# Shaping a nanobody against TBC-8

The target, from the *Caenorhabditis elegans* Rab GTPase-activating protein TBC-8: INTKEVRRMAWPYLLGLFEWNESPESRLEQFTSQYWQDIEEWRVLEAEVRRRDEEAFRAARARKAASPVREESCDVFEDPNEPTCSQHYDRENLITLFRANLHRIDKDVERCDRNLMFFSNKDNLESLRRVMYTYVRRNLEEGYTQGMCDLLAPLLVTFEDEALTLECFSLLMLRQRGKFPQRPGMSKCLLNLRSLIQVVDPQIYALISDIDYAQALSFAFRWFLLDFKRELSYECTYKVWEVIWAAQ

The starting nanobody: EVQLVESGGRLVRTGGSLRLSCAASGFTLDYYAMGWFRQAPGKEREVVAAISRSGDSTWHADFVKGRFTISRDNAKNTVYLQMNSLKPEDTAVYYCAADFTYGELWDSPSEYDYWGQGTQVTVSS

A model of the two together, with the target as the first chain:
Amino acid sequence: INTKEVRRMAWPYLLGLFEWNESPESRLEQFTSQYWQDIEEWRVLEAEVRRRDEEAFRAARARKAASPVREESCDVFEDPNEPTCSQHYDRENLITLFRANLHRIDKDVERCDRNLMFFSNKDNLESLRRVMYTYVRRNLEEGYTQGMCDLLAPLLVTFEDEALTLECFSLLMLRQRGKFPQRPGMSKCLLNLRSLIQVVDPQIYALISDIDYAQALSFAFRWFLLDFKRELSYECTYKVWEVIWAAQ
Amino acid sequence: EVQLVESGGRLVRTGGSLRLSCAASGFTLDYYAMGWFRQAPGKEREVVAAISRSGDSTWHADFVKGRFTISRDNAKNTVYLQMNSLKPEDTAVYYCAADFTYGELWDSPSEYDYWGQGTQVTVSS
Repeated sequence: INTKEVRRMAWPYLLGLFEWNESPESRLEQFTSQYWQDIEEWRVLEAEVRRRDEEAFRAARARKAASPVREESCDVFEDPNEPTCSQHYDRENLITLFRANLHRIDKDVERCDRNLMFFSNKDNLESLRRVMYTYVRRNLEEGYTQGMCDLLAPLLVTFEDEALTLECFSLLMLRQRGKFPQRPGMSKCLLNLRSLIQVVDPQIYALISDIDYAQALSFAFRWFLLDFKRELSYECTYKVWEVIWAAQ
Repeated sequence: EVQLVESGGRLVRTGGSLRLSCAASGFTLDYYAMGWFRQAPGKEREVVAAISRSGDSTWHADFVKGRFTISRDNAKNTVYLQMNSLKPEDTAVYYCAADFTYGELWDSPSEYDYWGQGTQVTVSS
């Protein structure tokens, strides 16, 4: 049995993209068409970001040659902590915000899942980048948070379809935001996750049993980053995710 | 595995030319500004040349200006340093390095994320 093919078919339904009685072909075509349109739109913005990166490169080197003065203007790690502008009609603010997010994405994509053969292929890294750029462009007020690429990567490996990956990732992110913080005490999702880990991998359960619940959920979403010495670790992670998704 | 590997360093005579290459594996150079550094025995590592991620902008230290040319080929995931009119003072270990941050300290080794192992260039009189 090809587990990847089964997951490719089942994960969109488990995530709630499709209803169980639904035949998705026309919606898949719509997702792909919209994805292409979104790419064409942000490629214009990306071109301007690249132009500004060139200007920053030249300016920093010119200042060093003439008058070496240290400035924060070259700090690409700066939060998009620009004075918040909820309005996006100002193109300068849009480009500045997008630039900060693209720099964060590029760095994380470069480091994402390097041990997987799938990402040794440069084209697959570019696919990951395109999907993440598109997601962040749709959700610019949220912006890029470190580690999002680690959640996106398994979806892309499974689906090998950028548009489908984007739609499923968007639903995954909505679930993640809706689960934190919910009540004083323990979240149902954290309890379900911990119980699943106990059944699936008791050795990992022993490692995480003393972690508080907010930290445990963060650990669950980044679990596979810590140690991928075996194929079984990836498989266990996917099984945990499937149970969480089905519990909705 | 992430690696930068320099090659092309050798013994050449004064006035000669040499081309250094730096190939990346395990990551894509497309997203990095790149630099060449050199370190002579007993001296601190110093920046020689730098190139933007697209290759459209370059910088060269005054002591090599007109003689050395940095270039890149992102399709081959490789950065080059063409070295002409070599002098004995150019004798050093040459390193390539990748800088993602675009920081103000781009001439400091601490700014760079990845480094090669170095290649020896020796210029004899």

The site is helical. The binder's CDR2 loop sits against target Glu54 and Phe57, CDR3 reaches target Ala60, Arg61 and Lys64, and CDR1 meets a charged patch around target Glu110, Glu126 and Arg129. Numbering is sequential along each chain, with no antibody scheme. Every structure and binding outcome here comes from computation, not experiment.

## CDR3 and the edge of CDR1

Round 1. What does W106F do in CDR3, where binder Trp106 lies against target Ala60, Arg61 and Lys64 and hydrogen-bonds to the Ala60 backbone?

Result: The edit is predicted to boost binding and is carried forward. Phe106 loses the hydrogen bond but keeps those neighbours and adds target Phe57. The pose shifts, bringing hydrogen bonds from binder Thr58 to target Arg61 and from binder Tyr102 to target Asp106. The smaller ring may let the binder settle more snugly.

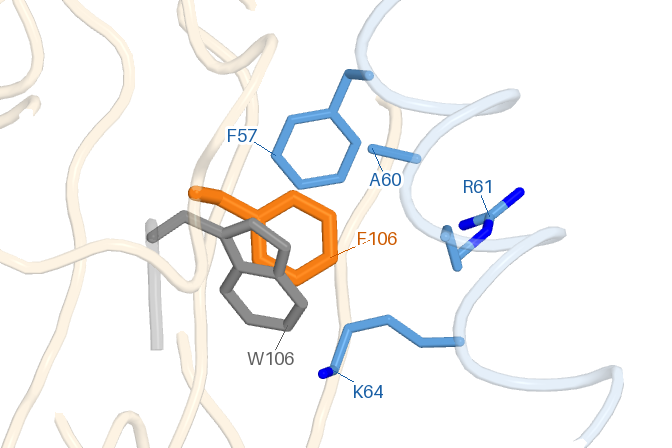
W106F, with the old side chain gray, the new one orange, and target Phe57, Ala60, Arg61 and Lys64 blue. Dashes in these pictures mark polar contacts in a single prediction; the text goes by what most predictions agree on, which may be fewer bonds.

Round 2. Binder Gly26 in CDR1 only grazes target Glu110. What follows from G26E?

Result: Predicted binding is about the same, and the edit is dropped. Glu26 forms a salt bridge and a backbone hydrogen bond with target Arg114, perhaps too exposed to water to add much.

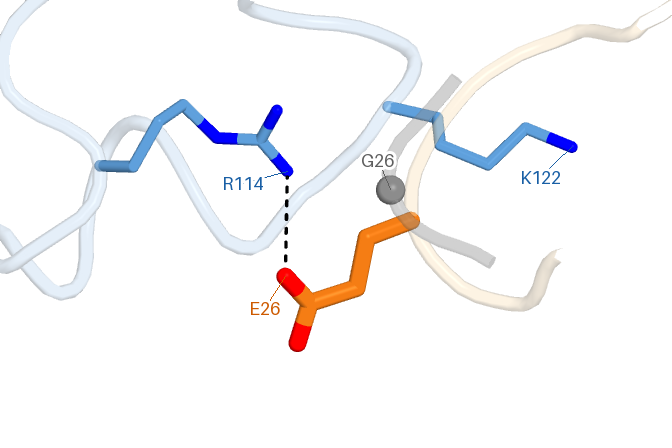
G26E with target Arg114 and Lys122, the old binder overlaid on the new pose.

## Around target Arg50 and the flanking loops

Round 3. Binder Arg53 in CDR2 rests against target Arg50 despite their like charges, and binder Phe100 in CDR3 touches target Lys107. How does R53W/F100E fare?

Result: By the model, this design is far less likely to bind than the best design so far, and it is discarded. It cannot be placed reliably on the target, so no contacts explain the loss.

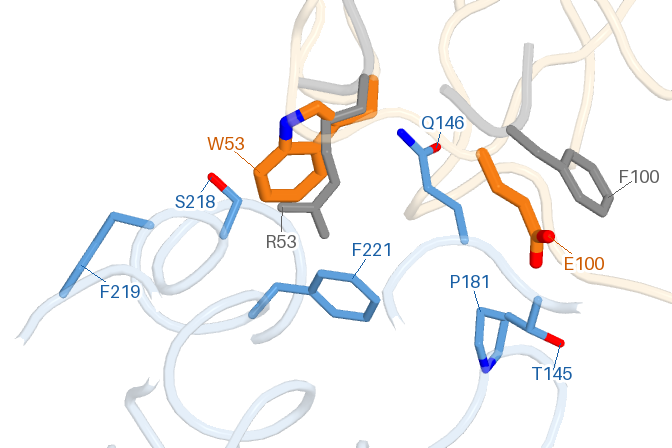
R53W/F100E with target Thr145, Gln146, Phe219 and Phe221, the old binder overlaid on the new pose.

Round 4. What about R53W alone, which removes the binder's positive charge beside target Arg50?

Result: The prediction is that it probably diminishes binding, and it is not kept. Trp53 hydrogen-bonds to the backbone of target Arg50 and lies along Arg50, Asp53 and Glu54. These reasonable contacts do not explain a decline.

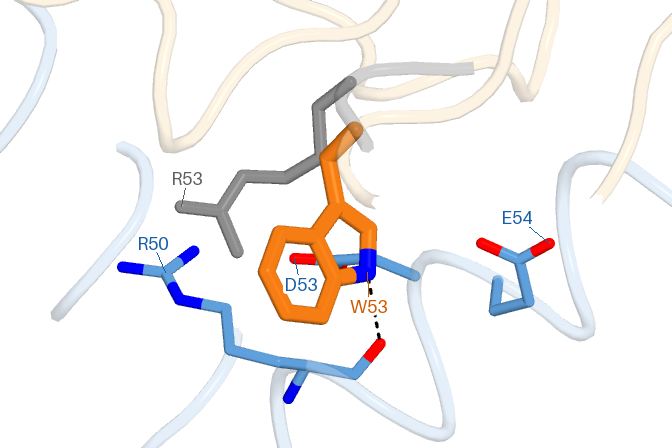
R53W with target Arg50, Asp53 and Glu54.

Round 5. Binder Tyr31 in CDR1 hydrogen-bonds to target Glu126 and Arg129, binder Arg53 adjoins target Arg50, and binder Asp107 in CDR3 salt-bridges to target Lys64. What comes of Y31W/R53W/D107Y?

Result: The combination is predicted to diminish binding greatly and is set aside. No dependable pose emerges, so the cause is unclear.

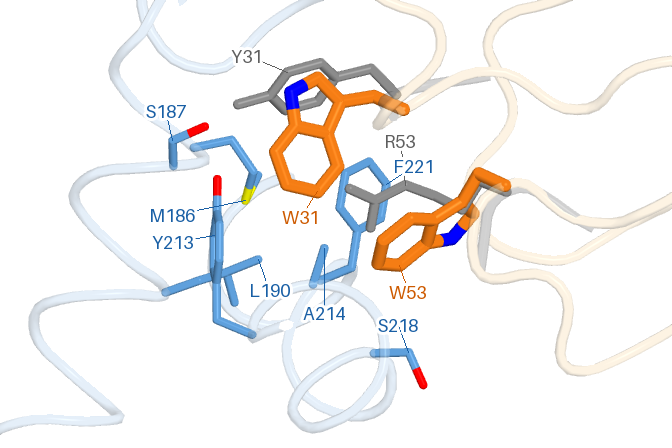
Y31W/R53W with target Met186, Leu190, Tyr213 and Phe221, the old binder overlaid on the new pose.

Round 6. Binder Thr28 in CDR1 touches target Lys122 and makes a backbone hydrogen bond to target Glu110. Does T28R matter?

Result: Modelled binding hardly moves, so Thr28 stays. Arg28 forms a salt bridge with target Glu126 but approaches the positive target Arg50, and the effects may cancel.

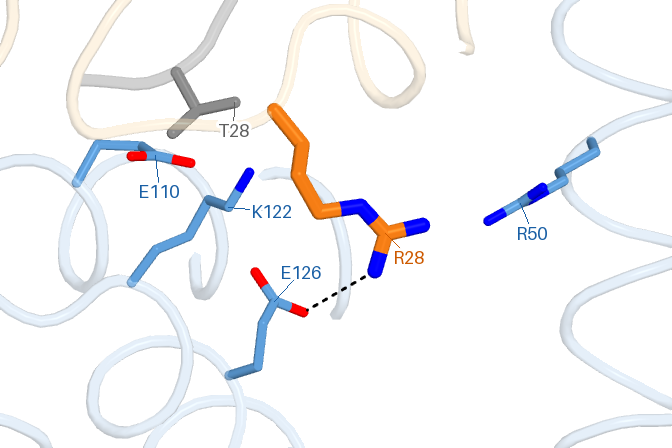
T28R with target Arg50, Glu110, Lys122 and Glu126.

Round 7. Binder Tyr31 bonds to target Glu126 and Arg129, and binder Arg53 meets target Arg50. In CDR3, Leu105 brushes target Arg63 and Glu111 has no lasting partner. What does Y31W/R53W/L105D/E111A do?

Result: This design is more likely to bind, by the model, and becomes the best design so far. Both tryptophans lie against target Arg50, and Trp53 also bonds to its backbone and touches target Asp53. Aromatic rings suit arginine's flat, charged end, which may help. Yet both were present in round 5, so the accompanying edits seem to matter, although binder Asp105 and Ala111 make no persistent contact.

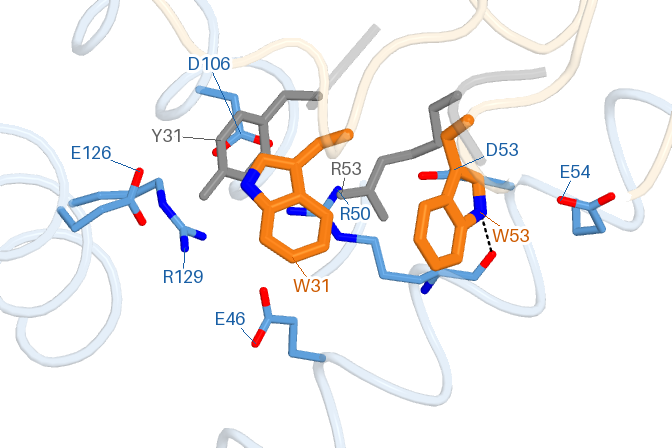
Y31W/R53W with target Arg50, Asp53, Glu126 and Arg129.

## Beside target Phe57

Round 8. Binder Ala50 in CDR2 touches target Phe57, while Thr101 in CDR3 has no regular contact. What happens with A50S/T101S?

Result: The model sees little difference, and neither edit is kept. Ser50 stays against Phe57 and hydrogen-bonds to target Arg61, while Ser101 skims target Arg99 and His103. Binder Thr58 loses its own bond to Arg61, suggesting an even trade.

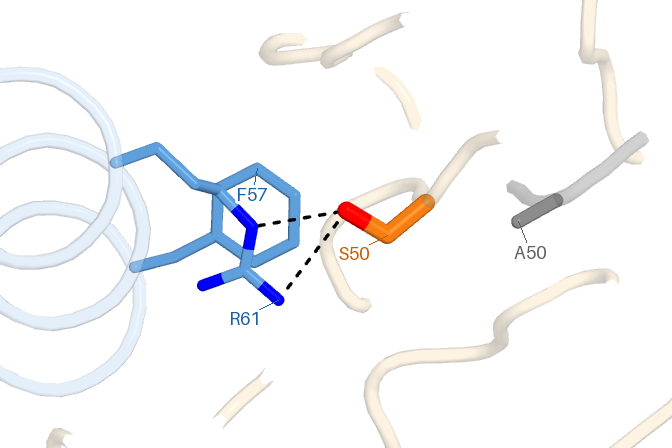
A50S with target Phe57 and Arg61.

## The charged surface facing CDR1 and CDR3

Round 9. Binder Thr28 now only brushes target Glu110, Lys122 and Glu126. What does T28R do in this setting?

Result: Predicted binding holds level, and the edit is left out. Arg28 and binder Trp31 both come to touch target Glu126, apparently to little effect.

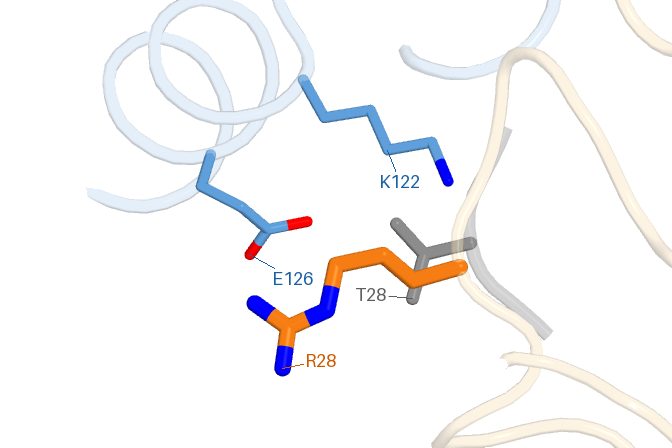
T28R with target Lys122 and Glu126.

Round 10. Binder Phe100 now lacks a stable partner, while binder Asp107 still pairs with target Lys64. How does F100E/D107Y compare?

Result: The design is about as likely to bind, by the model, and is not adopted. Glu100 gains a salt bridge to target Arg111 and a backbone hydrogen bond to target Lys107. Tyr107 leans on target Ala60 and Lys64 without the old salt bridge, so gains may offset losses. Each edit featured in an earlier steep decline, which suggests that context matters.

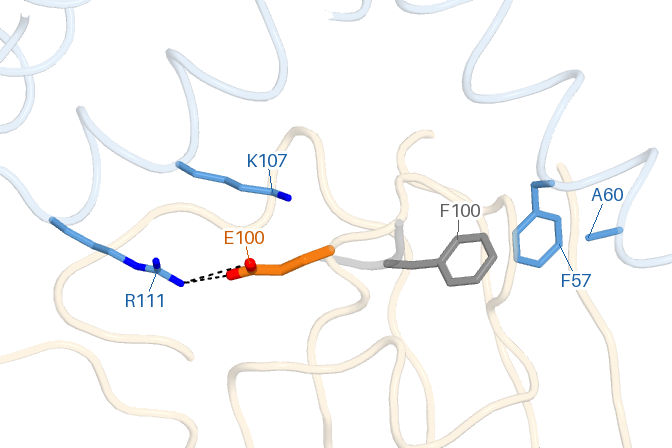
F100E with target Phe57, Ala60, Lys107 and Arg111.

Round 11. Binder Thr28 lightly touches the patch around target Glu126, and CDR3's Ala98 and Asp105 hold no consistent contacts. What is the effect of T28R/A98R/D105E?

Result: Expected binding is essentially unchanged, and the best design so far stands. Arg28 pairs with target Glu126 and Arg98 with target Glu110, while Glu105 finds no partner. The salt bridges may only repay the cost of taking charges out of water.

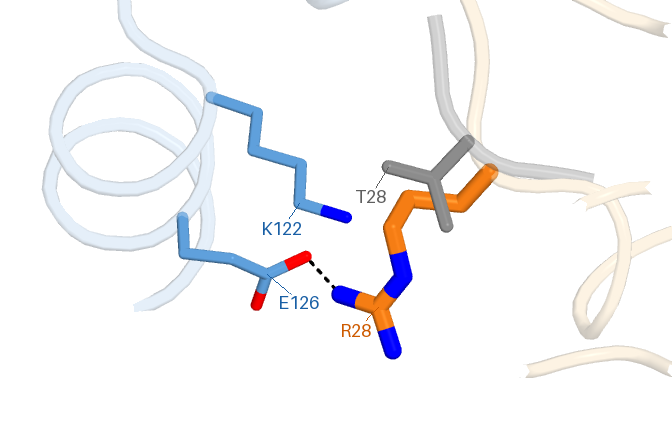
T28R alongside target Lys122 and Glu126.

Round 12. Binder Tyr32 in CDR1 rests on target Glu110, binder Thr28 grazes the same patch, and binder Leu29 and Ala98 make no sustained contact. Where does T28R/L29F/Y32H/A98R lead?

Result: These edits are predicted to boost binding, and all are carried forward. Arg28 salt-bridges to target Asp106 and hydrogen-bonds to target Tyr133, though it lies against the like-charged target Arg129. Arg98 pairs with target Glu110. Binder Asp30 gains a salt bridge to target Arg50, and binder Trp31 reaches target Glu46. Phe29 and His32 have no stable partners but may reshape CDR1, since round 11 had both arginines without a gain. No single edit can be credited.

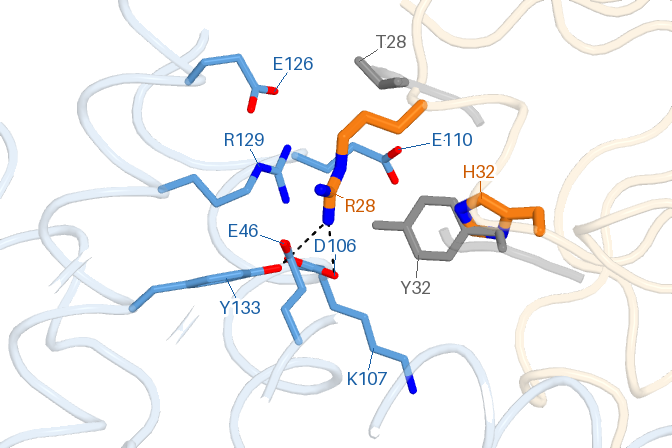
T28R/Y32H with target Asp106, Glu110, Arg129 and Tyr133.

## The middle of CDR1

Round 13. Binder Trp31 lies against target Glu46 and Arg50. What does the smaller ring of W31F do?

Result: Binding is predicted to stay much the same, and Trp31 remains. Phe31 touches target Arg50, Asp106 and Arg129, while binder Arg28 switches its salt bridge to target Glu126. Either ring seems to serve.

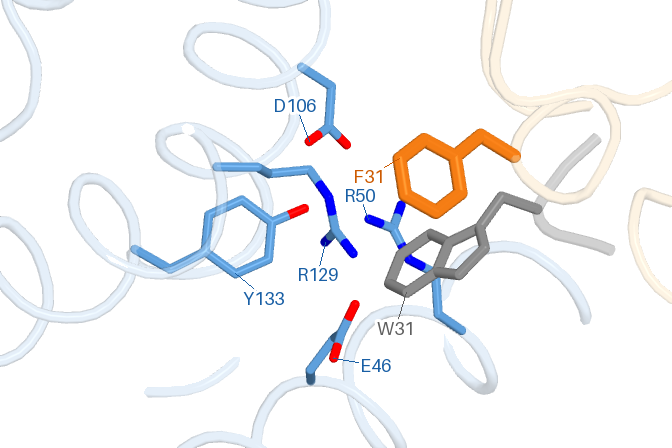
W31F with target Glu46, Arg50, Asp106, Arg129 and Tyr133.

Round 14. Binder Phe27 skims target Glu110, binder Trp31 meets target Glu46 and Arg50, and CDR3's Ser108 has no firm contact. What about F27Y/W31F/S108T?

Result: No clear change in binding is predicted, so the edits are dropped. Tyr27 settles against target Glu110, Phe31 and binder Arg28 rearrange as in round 13, and Thr108 stays unengaged. The contacts appear to be exchanged for others of similar worth.

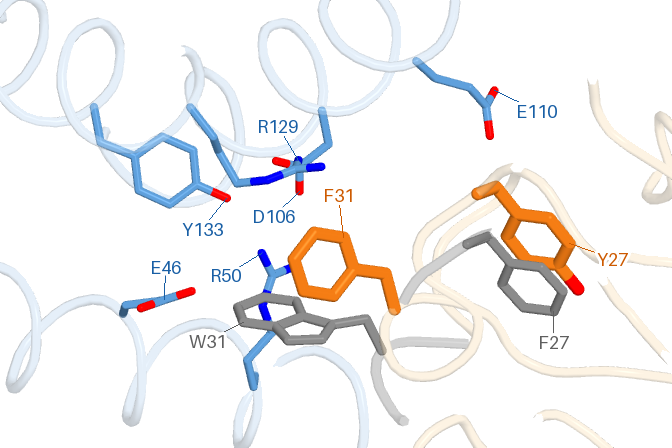
F27Y/W31F with target Glu46, Arg50, Asp106, Glu110 and Arg129.

Round 15. Binder Asp30 holds target Arg50 through a salt bridge and a backbone hydrogen bond. What happens when D30E lengthens it?

Result: Modelled binding stays about level, and Asp30 is retained. Glu30 loses hold of the target, but binder Trp31 gains target Asp106 and Arg129, and binder Arg28 moves to target Glu126. This rearrangement may compensate.

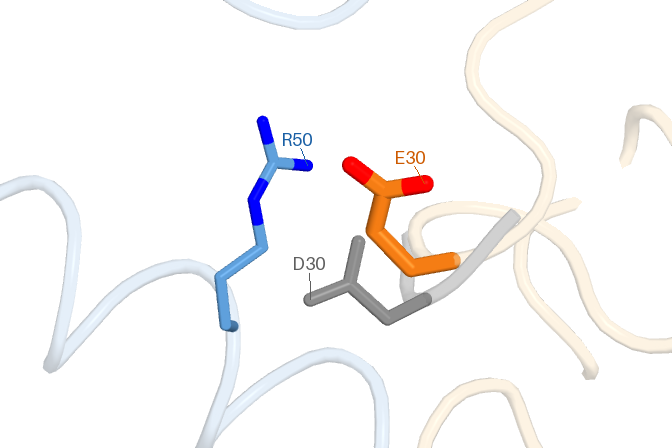
D30E with target Arg50.

## The whole interface

The best design overall comes from round 12 and carries T28R/L29F/Y31W/Y32H/R53W/A98R/L105D/W106F/E111A. By the model, it is far more likely to bind than the starting nanobody, and its interface is predicted with confidence.

Its sequence: EVQLVESGGRLVRTGGSLRLSCAASGFRFDWHAMGWFRQAPGKEREVVAAISWSGDSTWHADFVKGRFTISRDNAKNTVYLQMNSLKPEDTAVYYCARDFTYGEDFDSPSAYDYWGQGTQVTVSS

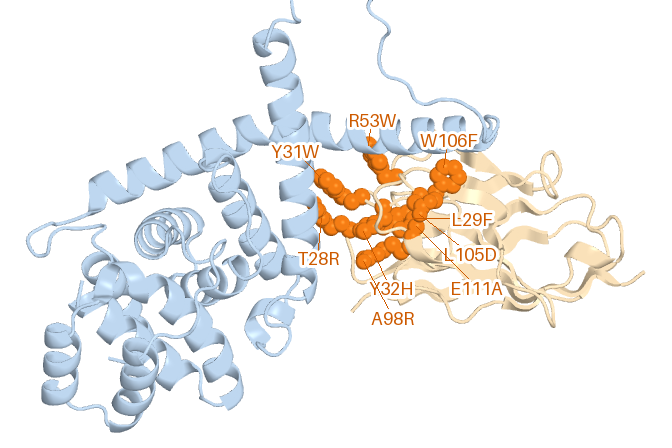
The final complex, with the target pale blue, the binder pale orange and side chains that differ from the start as orange spheres.

What does this target want from a binder? The predictions favor a close fit around target Phe57, supplied by the binder's small Ala33 and Ala50 and by phenylalanine rather than tryptophan at position 106, the only gain traced to a single edit. Nearby, binder Ser52, Ser54 and Ser57 hydrogen-bond to target Glu54, and binder Trp59 covers target Arg61 and Lys64. Binder Tyr102 meets target Asp53 and His103. These serines and rings were never varied.

The predictions also favor aromatic side chains at binder positions 31 and 53 against target Arg50, with tryptophan or phenylalanine at 31, though the benefit appears only alongside other edits. Complementary charges complete the interface: binder Arg28, Asp30, Arg98, Glu104 and Asp107 meet target Asp106, Arg50, Glu110, Arg99 and Lys64, respectively.

On a binder carrying only W106F, the predictions argue against R53W/F100E, Y31W/R53W/D107Y and probably R53W alone. They also argue against counting on an extra salt bridge, since new charge pairs on this surface often leave predicted binding where it was.